The surface this binder covers on its target, a bacterial ASCH domain-containing protein, is made mostly of loops. One loop near the start of the chain offers exposed backbone and a glutamate, another offers polar and aromatic side chains, and neighbouring strands and a helix complete the site.

Target sequence: MDDTKPWWHELNQFSFGDSAEMADELAALVVQGIKTGTSWLVSEGQQTFVGQQHVVLNGAGRPVAVIETTELRQLPYNEVDAAFAYDSGEEDRSLANWRLGYQRFYERQGKFAIDMLMYCERFKLIDVIN

Starting design, a helical minibinder of 93 residues: SEEEEKKIGKALGNLIVLNAKAAKKFMLYLVEYEPEIGKRYLNAFSKHIEESKKGLSQRAKDNIKHFLRLMIEETKNEEFKKRFKELLEVVEQ

Predicted starting complex, target first:
């Protein structure tokens, strides 16, 4: 066993968003406790389950936090609630800007559809990695 | 069969996304103790990745890359290590 590897070394990992700048911004919100939710298309597949831990990477690909999934729902894009938009922690935390932000994100990906089904994950911060 | 190969590739891909540590343990065992089966699984997984890579989410890609990096780090067999490196390059493009 390599005792110099951190306890989170083998946990699944990911970065938020579609750019290094977005990954830095959203990872910082997680570390600050502002962002406790995230979403992605159901068509992209299930990527977590309640109780699973993930390492959050910043825009440079460096670990900055460990989170644990506490809730996973499937909701149509236009039925995501204001409480979840607030927990998502992005922009001004409003539902209106949550909807605009995800529309722009998926339009850049070429994947936006008005009837798209979303996974909506809530998570808790387990550890901050220096 | 081709149908079994597709199931193998998809199953490994799903395991990696949901539990990269377990996927690593499984493949390290095959690489060391059942290398012909390991080659079959790696071939099936590689084909699955090539067929699905444009549809993979960033989170799925991040986990697949992480799995491959763990395998490169821990695999002692140089032929398998080379193949994991080649597949990592495919996922990174």
């Amino acid at each position: 066993m390599d005792d110099t590897k951190p306890w989170w070394h083998e946990l699944n990992q990911f970065s938020f968003g579609d750019s290094a700048e977005m990954a830095d911004e959203l990872a910082a919100l997680v570390v600050q406790g502002i962002k406790t939710g995230t979403s992605w298309l159901v068509s992209e597949g299930q990527q977590t389950f309640v109780g699973q831990q993930h390492v959050v990477l910043n825009g440079a690909g460096r670990p900055v936090a460990v989170i644990e999934t506490t809730e996973l729902r499937q909701l149509p894009y236009n039925e995501v609630d204001a409480a979840f938009a607030y927990d998502s922690g992005e922009e001004d935390r409003s539902l209106a800007n949550w909807r605009l932000g995800y529309q722009r994100f998926y339009e850049r990906q070429g994947k936006f559809a008005i009837d798209m089904l979303m996974y909506c994950e809530r998570f808790k911060l387990i550890d901050v990695i220096n | 069969s081709e149908e079994e190969e597709k199931k193998i590739g998809k199953a490994l891909g799903n395991l990696i996304v949901l539990n990269a540590k377990a996927a690593k343990k499984f493949m390290l065992y095959l690489v060391e103790y059942e290398p012909e089966i390991g080659k079959r699984y790696l071939n099936a997984f590689s084909k699955h990745i090539e067929e699905s890579k444009k549809g993979l989410s960033q989170r799925a890609k991040d986990n697949i890359k992480h799995f491959l990096r763990l395998m490169i780090e821990e695999t002692k067999n140089e032929e398998f290590k080379k193949r994991f490196k080649e597949l990592l390059e495919v996922v990174e493009q």

Every complex here is a model, and every binding outcome is predicted from such models rather than measured. Each design is compared with the reference, the best one so far, beginning with the starting design.

## Design 1: D62N

Does binder position 62, in helix 4, need its charge? D62N ranks worse. Aspartate lies against target F14 and hydrogen-bonds to both the backbone and side chain of S15. Asparagine keeps only the side-chain bond, suggesting that a carboxylate fits this loop better.

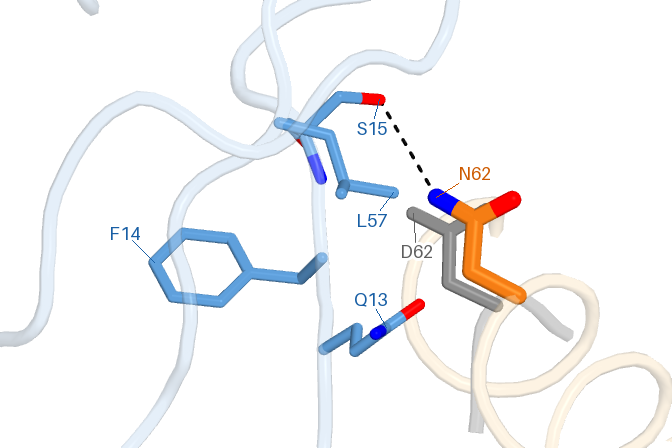
D62N beside target Q13, F14 and S15, with the old side chain gray, the new one orange and target residues blue. Dashes in these pictures mark polar contacts in a single prediction; the text counts only contacts that most of the models share.

## Design 2: L18V + L56E

What happens when two binder leucines go, in L18V + L56E? Predicted binding is weaker. In helix 1, valine keeps the backbone bond to target Q52 but trades Q47 and T48 for F49. Binder position 56 has no lasting contact either way, so valine's shorter reach is a plausible, unproven cause.

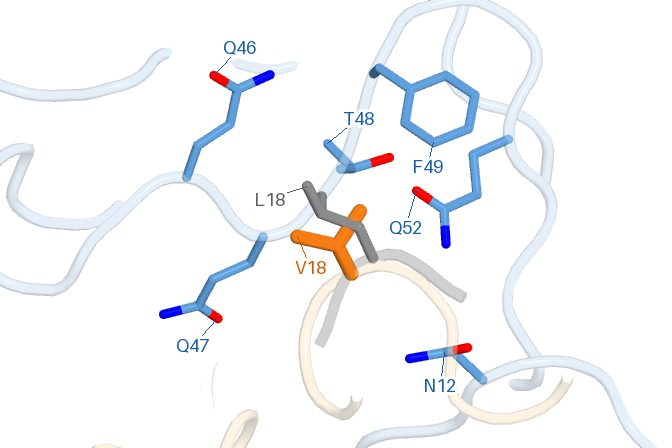
L18V among target Q47, T48, F49 and Q52.

## Design 3: L56G + H66N

How do the smaller residues of L56G + H66N fare? Predicted binding is essentially unchanged. In helix 4, asparagine keeps histidine's contacts with target L11 and Q13 but loses its bond to the H9 backbone. The loop glycine grazes target K111, and binder A60 gains a backbone bond to target Q47, perhaps compensating.

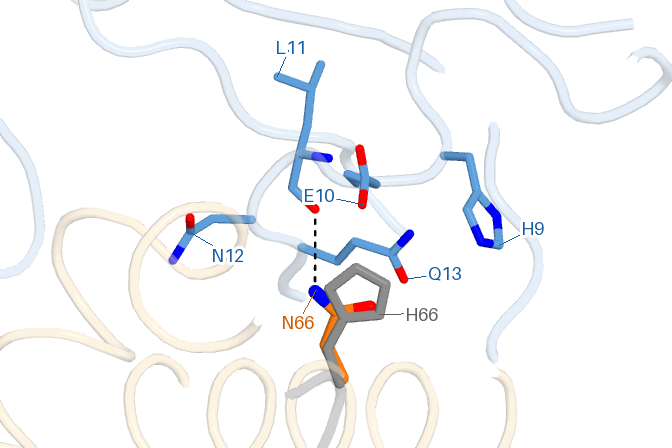
H66N along target residues H9 to Q13.

## Design 4: L18H + L70T

Can polar residues replace interface leucines, as in L18H + L70T? This design ranks far worse. Histidine exchanges target Q47 for F49, and threonine gives up leucine's hold on target H9 and E10. Binder H66 also loses its hydrogen bonds, and E73 its salt bridge to target K5. Helix 4 seems to loosen, though either swap could be responsible.

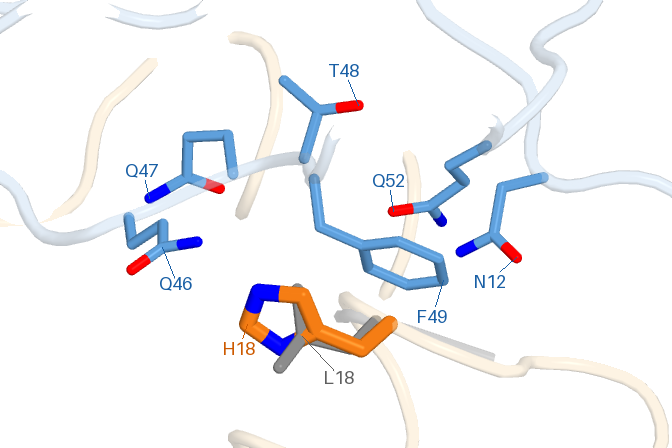
L18H near target Q47, T48, F49 and Q52.

## Design 5: V17Y + R59V

What does V17Y + R59V do, enlarging one side chain and shrinking another? It is predicted to destabilize the complex severely. In the reference, binder V17 meets target N12 and Q47, while R59, in helix 4, touches target F14, Q47 and H54 and pairs with E121. The variant cannot be placed reliably, so its contacts are unknown.

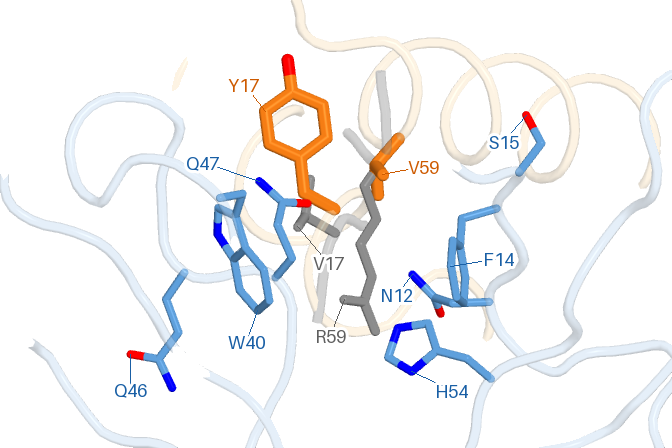
V17Y + R59V with target N12, F14, Q47 and H54.

## Design 6: H66Y

Will a larger ring serve at binder position 66? With H66Y, predicted binding is much weaker. Histidine hydrogen-bonds to the backbone of target H9 and L11. Tyrosine may be too long for that spot, but the model gives no dependable arrangement in which to check.

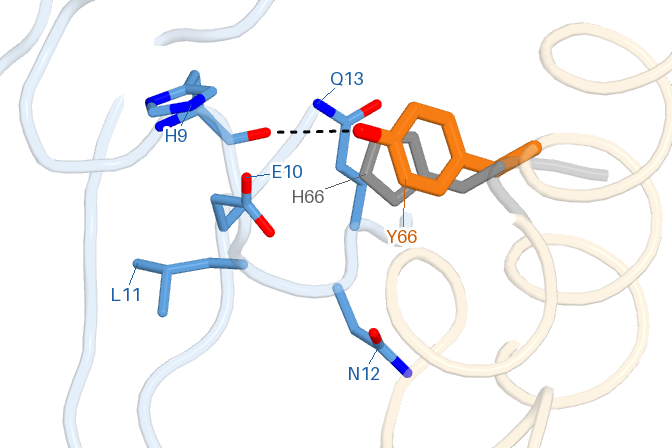
H66Y beside target H9, L11 and Q13.

## Design 7: K24E

What if K24E reverses a charge in helix 2? The design is far inferior by the score. A salt bridge to target E10 becomes a meeting of negative charges, which probably repel. Binder L70 also leaves target H9, and a new bridge from binder E74 to target K5 does not make up the loss.

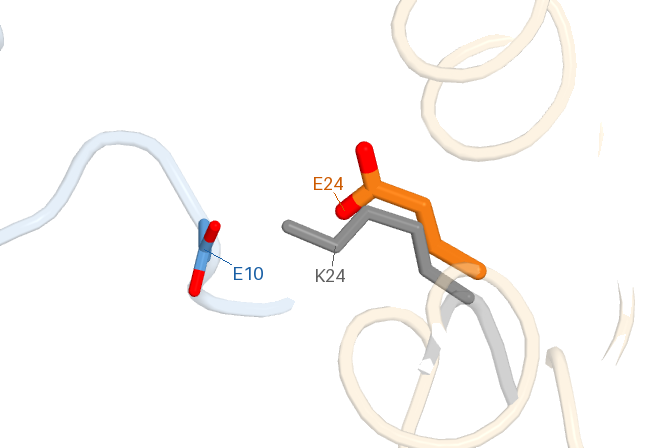
K24E next to target E10.

## Design 8: A20V + H66F

How does the target receive the more hydrophobic A20V + H66F? Predicted binding is improved, and this becomes the reference. Valine, in helix 2, keeps the backbone bond to target N12 and now also rests against it. Phenylalanine forgoes histidine's hydrogen bonds and lies across target E10 and Q13.

The added packing may outweigh the loss of binder K21's salt bridge to target E10 and of the contacts from L70 and E73 to target H9. Neither swap can claim the gain alone.

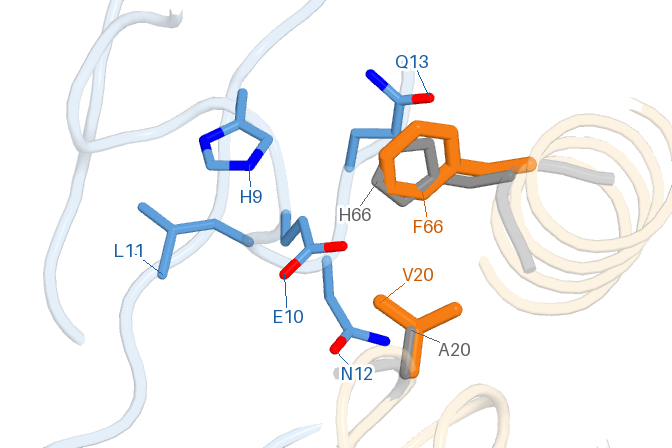
A20V + H66F with target E10, N12 and Q13.

## Design 9: F66G

Does binder position 66 need a side chain at all? F66G reduces predicted binding. Glycine loses target E10 and only brushes Q13, which suggests that the ring's packing matters. Binder K21 regains its salt bridge, while S57 loses its bond to target Q47.

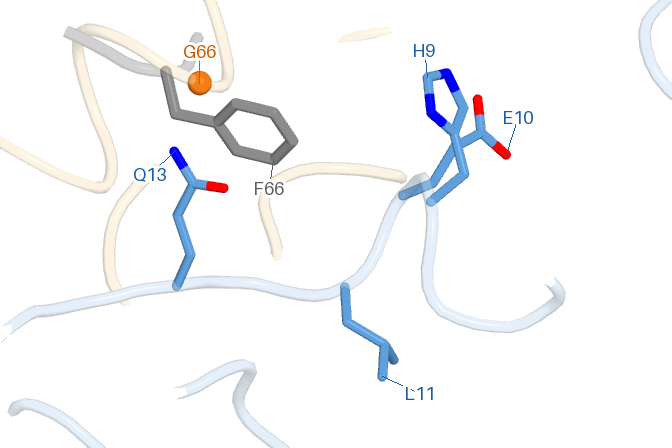
F66G near target E10 and Q13.

## Design 10: R59A

What follows from trimming the binder's arginine with R59A? The design ranks far worse, and its position on the target is uncertain. This single swap points to the value of arginine, whose long, charged side chain hydrogen-bonds to target H54 and forms a salt bridge with E121. Alanine can do neither.

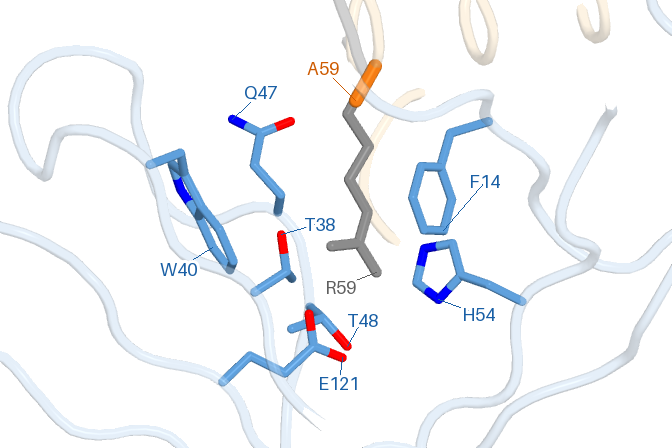
R59A, laid onto the earlier design's pose, with target F14, Q47, H54 and E121.

## Design 11: F66N + E74H

Where does F66N + E74H, with both swaps in helix 4, leave the binder? It is inferior by the score. Histidine removes a negative charge near target E10 but scarcely reaches that residue. Asparagine bonds to the target's L11 backbone and keeps Q13, yet loses the ring's contact with E10, possibly the greater effect.

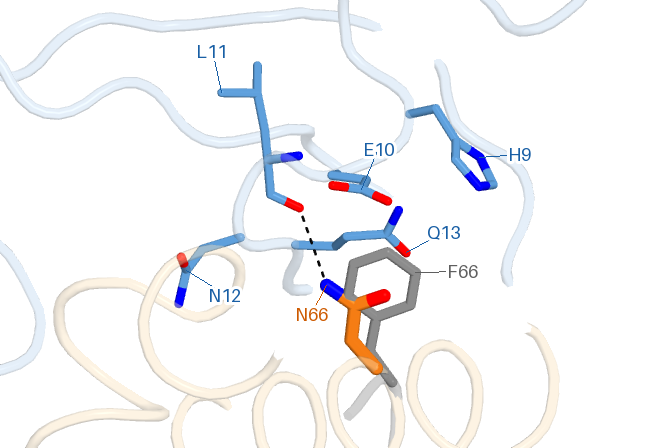
F66N beside target E10, L11 and Q13.

## Design 12: F66R

Would a positive charge, from F66R, suit the neighbourhood of target E10? Predicted binding is greatly reduced. Arginine bonds to the target's H9 backbone and touches Q13, but neither covers E10 nor pairs with it. As it fares worse than glycine, an unpaired charge may add to the cost of lost packing.

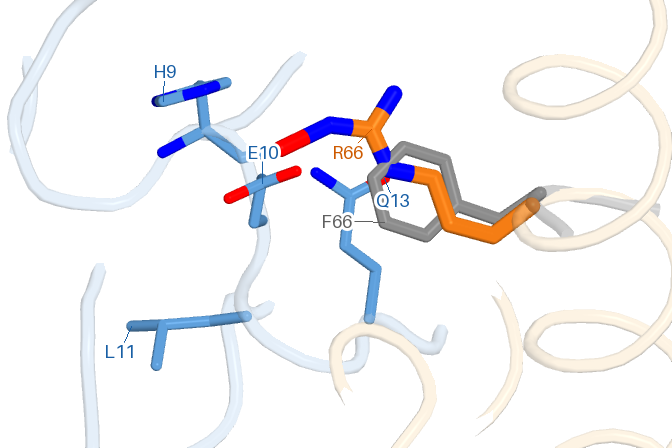
F66R with target H9, E10 and Q13.

## Design 13: V20H + N63Q

What do the larger side chains of V20H + N63Q achieve around target N12? They are predicted to destabilize the complex greatly. Binder N63, in helix 4, hydrogen-bonds to target N12 and the Q13 backbone, whereas glutamine bonds to H54. Histidine bonds to the target's E10 backbone, but binder positions 16 and 20 lose their backbone bonds to target N12. Together the swaps seem to unpick a closely fitted network.

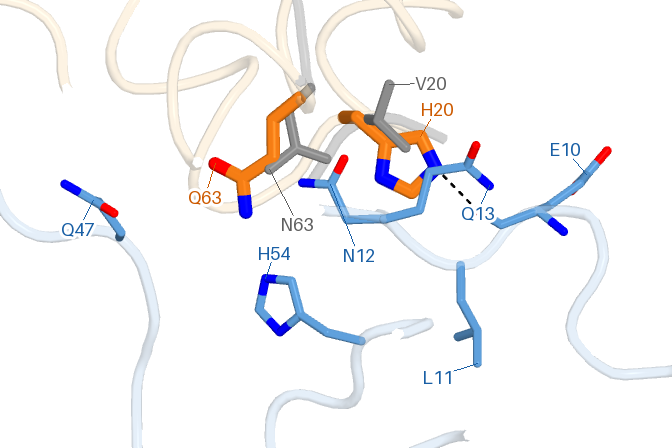
V20H + N63Q among target E10, N12, Q13 and H54.

## Design 14: I16Q + D62S

How does the binder respond to the neutral polar pair I16Q + D62S? Predicted binding is much weaker. Glutamine preserves helix 1's backbone bond to target N12. Serine still touches target F14 but makes no bond to S15, a likely cost given D62N. Binder S57 also loses its bond to target Q47, and F66 its contact with target E10.

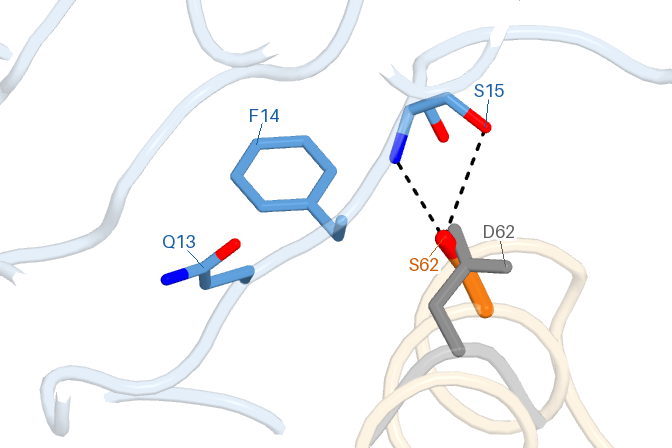
D62S beside target Q13, F14 and S15.

## Design 15: L18R + F66K

What if L18R + F66K turns two hydrophobic residues positive? The result ranks far worse. Arginine retains target F49 and Q52 but loses Q47 and T48. Lysine trades target E10 for a bond to the H9 backbone. Lost packing at either site could explain this, despite binder K21's restored salt bridge.

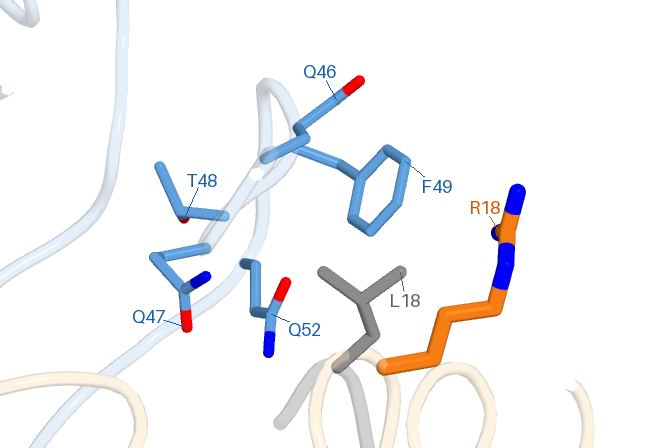
L18R near target Q47, T48, F49 and Q52.

## Design 16: S57N

Does a slightly longer side chain matter in the binder loop before helix 4? S57N is predicted to stabilize the complex and joins the reference. Serine touches target E44 and hydrogen-bonds to Q47. Asparagine bonds to E44 instead and nestles against W40, E44 and Q47, apparently filling the site more fully. Binder G55 also gains a backbone bond to target K111.

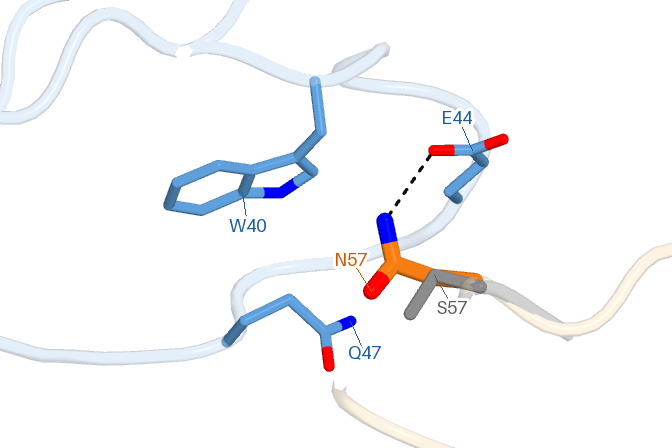
S57N with target W40, E44 and Q47.

## Design 17: L18V + K21L

How does L18V + K21L, spanning helices 1 and 2, compare? It is far inferior by the score. Valine again loses target Q47 and T48. Leucine touches target E10 as lysine does, but removes a positive charge beside it. Both swaps may contribute.

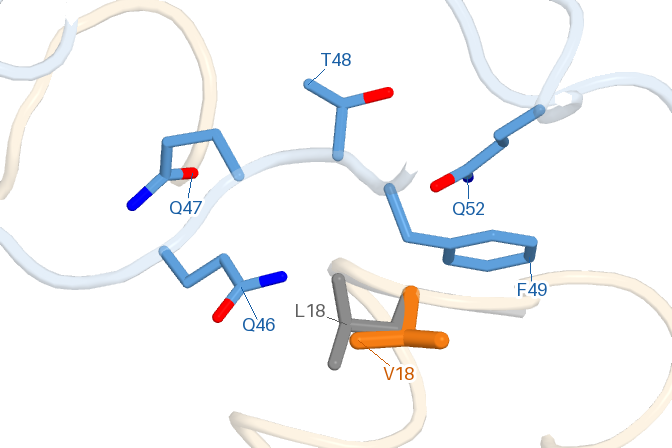
L18V beside target Q47, T48 and F49.

## Design 18: G13A

What does G13A, placing a helix-favoring alanine in helix 1, change? The design ranks about the same, and the reference stands. Neither residue makes a lasting contact with the target, consistent with this result.

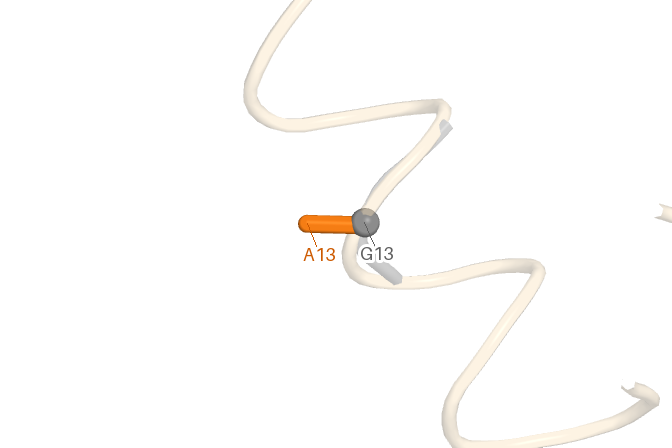
G13A, with no target residue close enough to draw.

## What this target wants

The best design is A20V + S57N + H66F, which ranks far better than the start and has a confidently predicted interface.

Final sequence: SEEEEKKIGKALGNLIVLNVKAAKKFMLYLVEYEPEIGKRYLNAFSKHIEESKKGLNQRAKDNIKFFLRLMIEETKNEEFKKRFKELLEVVEQ

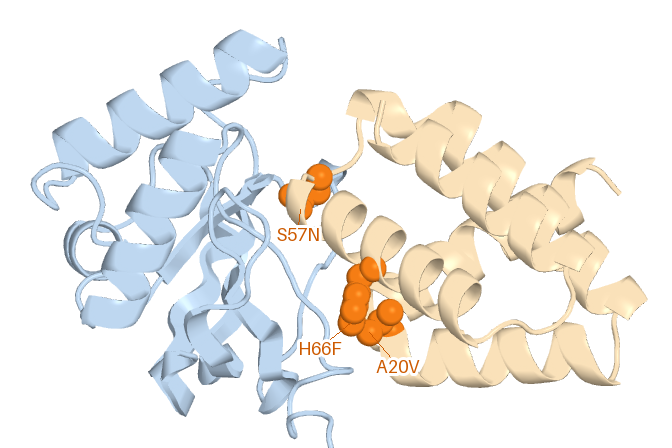
The final complex, with the target pale blue, the binder pale orange and the side chains of A20V + S57N + H66F as orange spheres.

The predictions favor a closely fitted polar core on the binder: arginine at 59 for target H54 and E121, aspartate at 62 for target S15, and probably asparagine at 63, which joins the backbone of binder positions 16, 17 and 20 in holding target N12. They also favor a positive charge at binder position 24, facing target E10, and asparagine at 57, against target W40, E44 and Q47.

Around this core they favor hydrophobic binder side chains of the appropriate size: phenylalanine at 66 and, on the evidence of paired swaps only, leucine at 18 and valine at 20. They argue against shortening R59, neutralizing D62, making position 24 acidic, or putting tyrosine, glycine or a positive charge at 66.